User: The target is glutamate racemase.

Target sequence: MKIGVFDSGVGGFSVLKSLLKARLFDEIIYYGDSARVPYGTKDPTTIKQFGLEALDFFKPHEIELLIVACNTASALALEEMQKYSKIPIVGVIEPSILAIKRQVEDKNAPILVLGTKATIQSNAYDNALKQQGYLNISHLATSLFVPLIEESILEGELLETCMHYYFTPLEILPEVIILGCTHFPLIAQKIEGYFMGHFALPTPPLLIHSGDAIVEYLQQKYALKNNACTFPKVEFHASGDVIWLERQAKEWLKL

Starting minibinder: FNASPEEVREAFYLIEKEKRIARRIIKTARRDSESEEDFEEMERIVNMSYESFKRKQLEKLNQ

Predicted starting complex, target first:
């Protein structure tokens, strides 16, 4: 089975990593719209247009399923892309909500959504969670996490100060944290450590990773099985420098 | 003070290295920001972190 993965840049490698580990697909076409990053600062009409252009990119590749790994594109462009597509398109929001539904029976459990301003302002996670009956939802635009992660600042004083700035004002301690940006899984252990250390929690919060949520969703919805075949073939494409993108993929995925 | 010349050189090396990192992050944050207000918030956080790091390095030289 041949699939596509669409992201604004390198953040989608967090989703790609989960897909590669699951070995559900024979071939993956990765498209990063790196020439037009960042998506989180652009208006909804622009993001919808970029999503439609990504459909045109994938058309000659004859993929059977498209995964929109980008949280901003999932929030703002997914519905529009689905209107013009003959193949199934899966974003990151619905799988993340279903992962919570399976693991969090208490509808009053405090849920914290982290994301870009565009994702948070779209209300996409808020609306989806409320439709499943979750009542205790907080949101936080953690914008500085993206440039930190893109510059490979995954630990140290700057990251700690950034987390302290964003998280100390929280009045409700989360039991669940949605990592609502494809970049954030790279610092997930640091986020967990901050909450455990600073707030002295008895157990770590449940972190929802888009890649793992998508894999579980795909296995259930499409009855996909591990084919026990060789490692999936991955082709990288970019609107910008594809050689640079492939180099980043090797670093993020440790291929 | 109690710090050796080698310890002093190492502290200033680390401070200068951290300063270069902060400048690089601020440049990327300007590209990634949605508005001047967003950029100013991110720049403030980065500068706070740099000043804290610098202060800690200088305090070690007095121990």
């Amino acid at each position: 089975m041949k699939i596509g993965v669409f992201d604004s840049g390198v953040g989608g490698f967090s989703v790609l990593k989960s897909l590669l580990k699951a070995r559900l697909f024979d071939e993956i076409i990765y498209y990063g719209d790196s020439a037009r990053v960042p998506y989180g600062t652009k208006d909804p009409t622009t993001i919808k247009q970029f999503g439609l252009e990504a459909l045109d990119f994938f058309k000659p590749h004859e993929i059977e399923l498209l995964i929109v790994a980008c949280n901003t594109a999932s929030a703002l462009a997914l519905e529009e892309m689905q209107k013009y597509s003959k193949i199934p398109i899966v974003g990151v929001i619905e799988p993340s909500i279903l992962a919570i539904k399976r693991q969090v029976e208490d509808k009053n459990a405090p849920i914290l959504v982290l994301g870009t301003k565009a994702t948070i302002q779209s209300n996409a996670y808020d609306n989806a969670l409320k439709q499943q009956g979750y009542l205790n939802i907080s949101h936080l635009a953690t914008s500085l996490f993206v440039p930190l992660i893109e510059e490979s600042i995954l630990e140290g004083e700057l990251l700690e100060t950034c987390m302290h700035y964003y998280f100390t004002p929280l009045e409700i301690l989360p039991e669940v944290i949605i990592l609502g940006c494809t970049h954030f899984p790279l610092i997930a252990q640091k986020i967990e450590g901050y909450f455990m250390g600073h707030f002295a929690l008895p157990t770590p919060p449940l972190l929802i990773h888009s890649g793992d949520a998508i894999v579980e969703y795909l296995q259930q919805k499409y009855a996909l099985k591990n084919n026990a075949c060789t490692f999936p073939k991955v082709e990288f494409h970019a609107s910008g420098d594809v050689i640079w993108l492939e180099r980043q993929a090797k670093e993020w995925l440790k291929l | 003070f109690n710090a050796s010349p080698e310890e002093v050189r190492e502290a200033f090396y680390l401070i200068e290295k951290e300063k270069r990192i902060a400048r690089r992050i601020i440049k990327t944050a300007r590209r990634d920001s949605e508005s001047e207000e967003d950029f100013e918030e991110m720049e403030r956080i980065v500068n706070m972190s740099y000043e804290s790091f610098k202060r800690k390095q200088l305090e070690k030289l007095n121990q």

All structures and effects here come from computation, not from experiment. What does E41D in the binder do?

Reply: Predicted affinity falls. E41 hydrogen-bonds to the target's Y165 and rests against it, whereas D41 hardly reaches it. Aspartate keeps the charge but is one carbon shorter, so reach probably matters here.

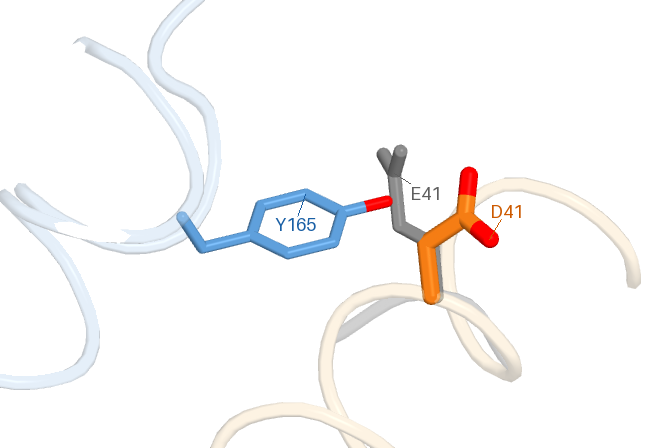
E41D beside the target's Y165, with the old side chain gray, the new one orange and the target residue blue. Here and below, any dashes link polar atoms that lie close in one sampled model; the discussion ignores those that don't recur across predictions.

User: What about I45W, also in the binder's second helix?

Reply: It ranks worse than the start. I45 nestles among the target's L144, T161, C162, Y165 and Y166. Tryptophan keeps T161 and Y165 and adds H164, but loses the others, and the binder shifts. The ring seems too bulky for the space isoleucine fills.

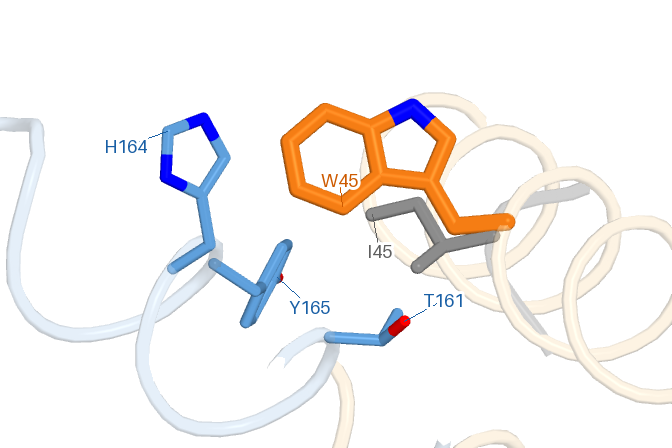
I45W with the target's T161, H164 and Y165, the old binder overlaid on the new pose.

User: And V46E next door?

Reply: The calculation strongly disfavors it. V46 lies against the target's L144 and L158, while glutamate finds no lasting contact, probably because a charge suits these leucines poorly. The binder's T28 and R31 lose contacts too.

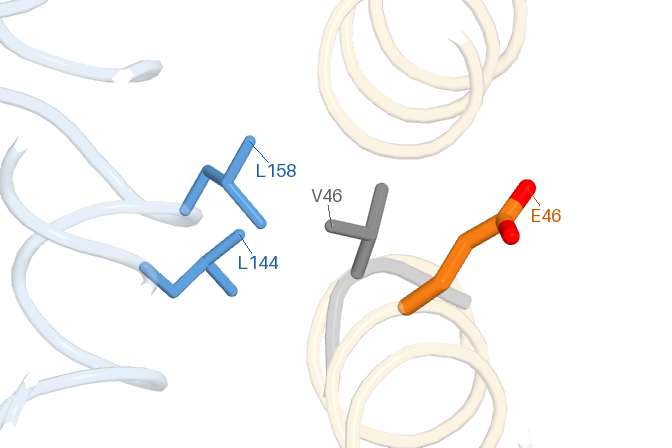
V46E with the target's L144 and L158.

User: How does D38M fare?

Reply: It is a large predicted loss. D38, in the second helix, forms a salt bridge with the target's K117. Methionine trades that for contact with the target's L144, which apparently cannot make up for the charge pair.

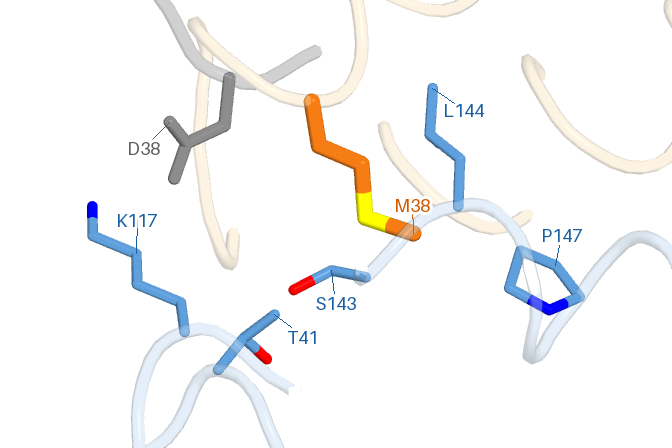
D38M among the target's T41, K117, S143, L144 and P147.

User: What happens with I45Y?

Reply: This variant is predicted to bind much more weakly than the start. Of isoleucine's target partners, tyrosine retains only T161 and Y165, and the binder moves. Both aromatic replacements lose L144, C162 and Y166, suggesting that the site fits a compact, branched side chain.

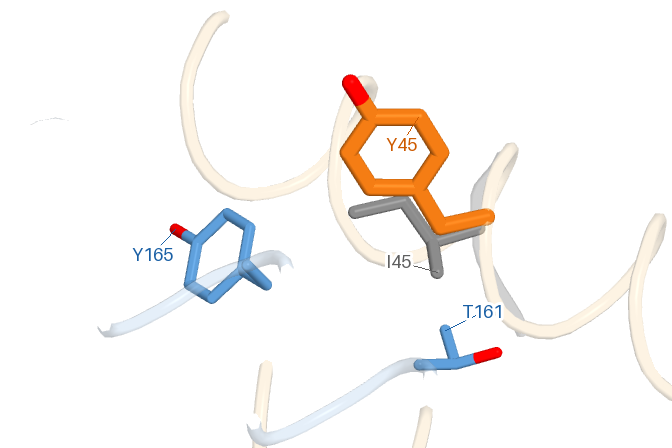
I45Y with the target's T161 and Y165, the old binder overlaid on the new pose.

User: What about R24M in the first helix?

Reply: It ranks worse. R24 both leans on the target's E151 and forms a salt bridge with it. Methionine still touches E151 but carries no charge, so the missing bridge is the likely cost.

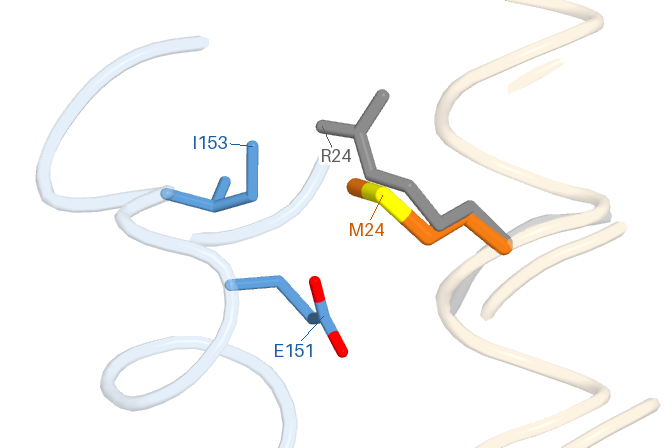
R24M near the target's E151 and I153.

User: And E18M in the same helix?

Reply: Predicted affinity falls sharply. E18 only grazes the target's L158. Methionine settles against the target's I153, but the binder shifts: its I25 leaves I153, and its T28 loses its hydrogen bond and packing with the target's E151. The new contact may come at the expense of better ones.

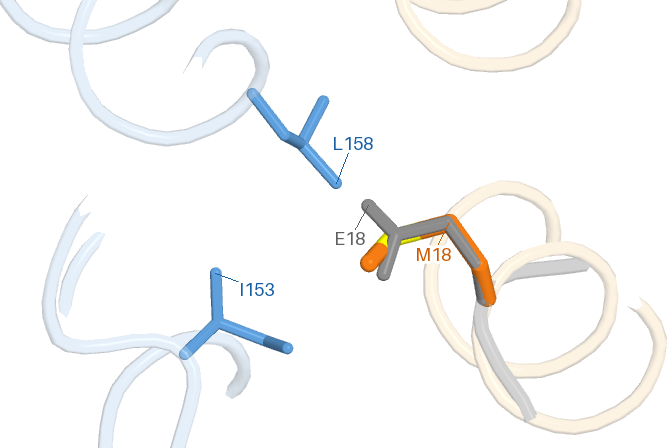
E18M with the target's I153 and L158, the old binder overlaid on the new pose.

User: What does E41K do?

Reply: It ranks far below the start. Lysine holds no stable contact, giving up glutamate's hydrogen bond and packing with the target's Y165, and the binder's T28 and R31 also lose contacts. Together with E41D, this suggests that both length and an acidic tip matter.

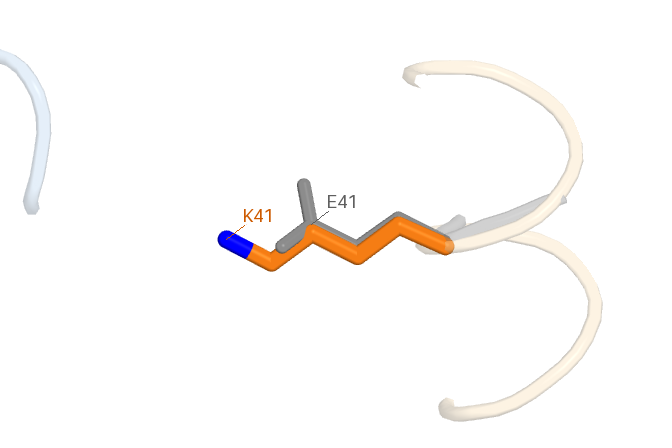
E41K, with the old binder overlaid on the new pose and no target residue near enough to draw.

User: How about D38A?

Reply: It is strongly disfavored by the calculation, so the start remains the best design so far. Alanine loses the salt bridge to the target's K117 and merely brushes its Y165. Since a small and a long nonpolar replacement both fare badly, the carboxylate is probably what counts.

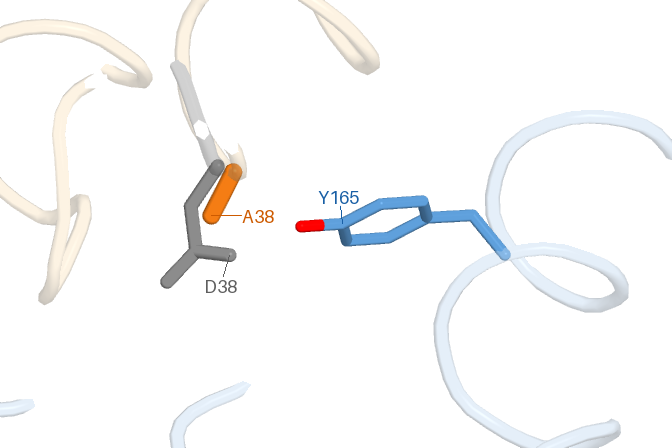
D38A with the target's Y165, the old binder overlaid on the new pose.

User: What happens with D32F in the first helix?

Reply: Predicted affinity rises, making this the best design so far. D32 puts a negative charge close to the target's E150. Phenylalanine instead lies against the target's V37, P38, V146 and E150. Relief of repulsion and new nonpolar contact probably both help, despite losses elsewhere, including the salt bridge from the binder's R31 to E150.

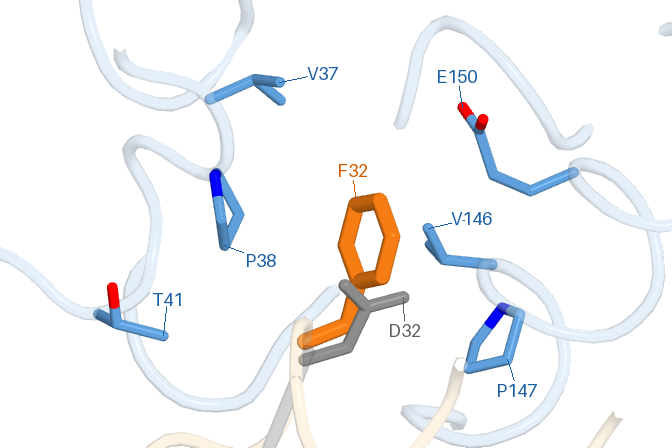
D32F among the target's V37, P38, T41, V146, P147 and E150.

User: Keeping D32F, what does I25L do?

Reply: The ranking is about the same, and I25 stays. Both side chains reach from the first helix to the target's L148 and I153; leucine exchanges E151 for P147 and L158. This largely nonpolar patch seems to accept either shape.

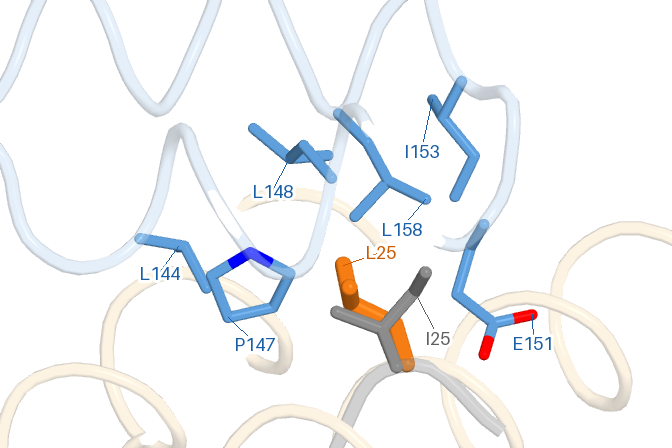
I25L in the D32F design, with the target's L144, P147, L148, E151, I153 and L158.

User: And S33A on the D32F design?

Reply: It is a predicted gain, and D32F/S33A becomes the best design so far. In the loop between the binder's helices, serine and alanine alike only skim the target's T41. Elsewhere, the binder's I25 loses the target's I153, and its S52 loses a hydrogen bond to the target's E157. The contacts do not explain the gain.

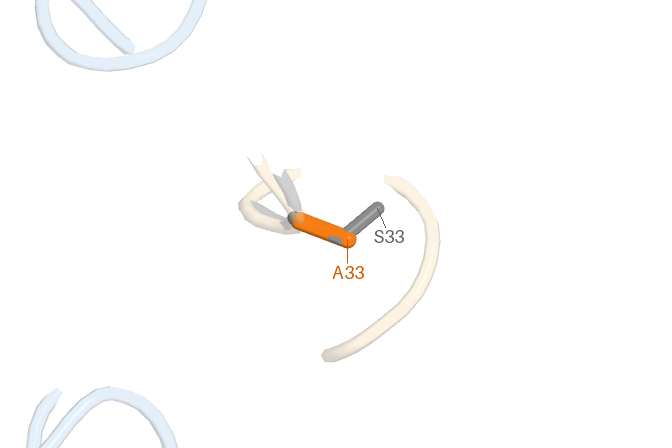
S33A, with no target residue near enough to draw.

User: How does I25L fare on D32F/S33A?

Reply: Predicted affinity is essentially unchanged, so isoleucine is again kept. Here I25 touches the target's L148 and E151, while leucine meets L144, P147, L148, I153 and L158. Touching more residues does not necessarily improve a design.

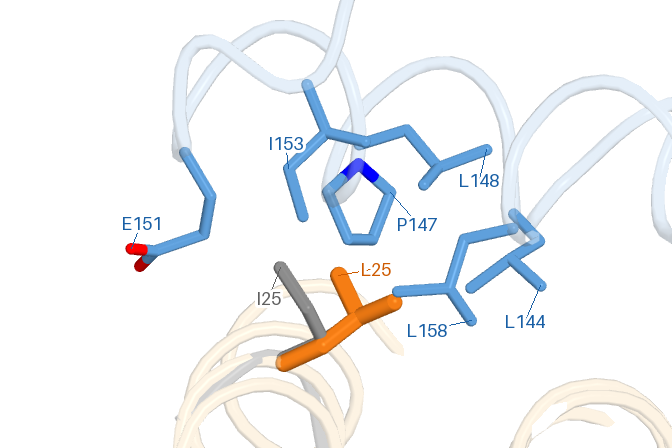
I25L in the D32F/S33A design, with the target's L144, P147, L148, E151, I153 and L158.

User: What about R44L in the second helix?

Reply: It ranks about level with D32F/S33A and is not carried forward. Arginine and leucine each make only glancing contact with the target's Y165, which may be why the choice matters little. The binder's S52 regains its hydrogen bond to the target's E157, while the binder's M48 leaves Y165.

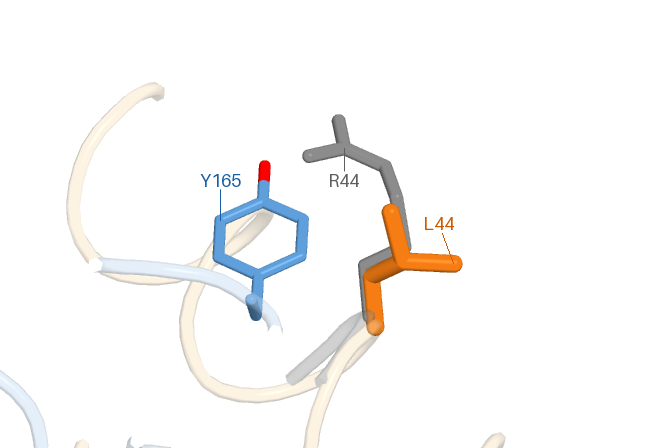
R44L near the target's Y165.

User: And S49G on D32F/S33A?

Reply: This variant is predicted to bind more tightly, and the replacement is kept. S49, in the second helix, presses against the target's L158 and T161, whereas glycine scarcely touches them or E157. Meanwhile, the binder's E18 gains contact with L158, and its I21 and I25 with the target's I153. Glycine usually destabilizes a helix, but here removing the side chain may let the first helix settle closer to the target.

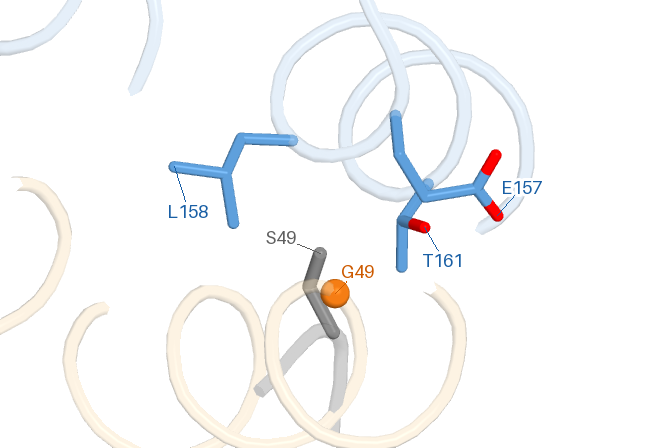
S49G with the target's E157, L158 and T161.

User: Which design is best overall?

Reply: D32F/S33A/S49G, which ranks far better than the start and has a confidently predicted interface.

Its sequence: FNASPEEVREAFYLIEKEKRIARRIIKTARRFAESEEDFEEMERIVNMGYESFKRKQLEKLNQ

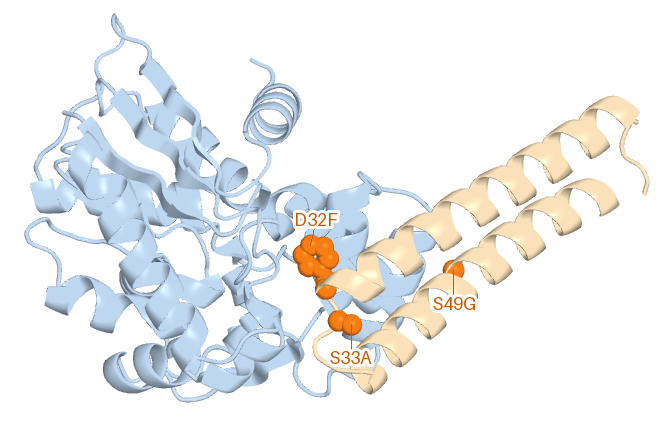
The whole final complex, with the target pale blue, the binder pale orange and the side chains that differ from the start as orange spheres.

User: What does this target want from a binder?

Reply: The predictions favor a nonpolar center. In the binder's second helix, compact, branched I45 fits among the target's L144, C162, Y165 and Y166, while the binder's M42 and V46 also cover L144. In the first helix, isoleucine or leucine at 25 suits the target's L148 and I153, and phenylalanine at 32 suits its P38, V146, P147 and E150.

Around that center, they favor matched polar partners: aspartate at binder position 38 for the target's K117, glutamate at 41 for its Y165, and arginine at 24 for its E151. The binder's T28, E34, S52 and K56 also make polar contacts, though no variant tests them. Small residues are favored at 33 and 49, alanine and glycine respectively, while 44 accepts arginine or leucine.

The calculation disfavors tryptophan or tyrosine at binder position 45, an acid at 32 or 46, methionine at 18, a shorter or positive side chain at 41, and removing the charge at 24 or 38.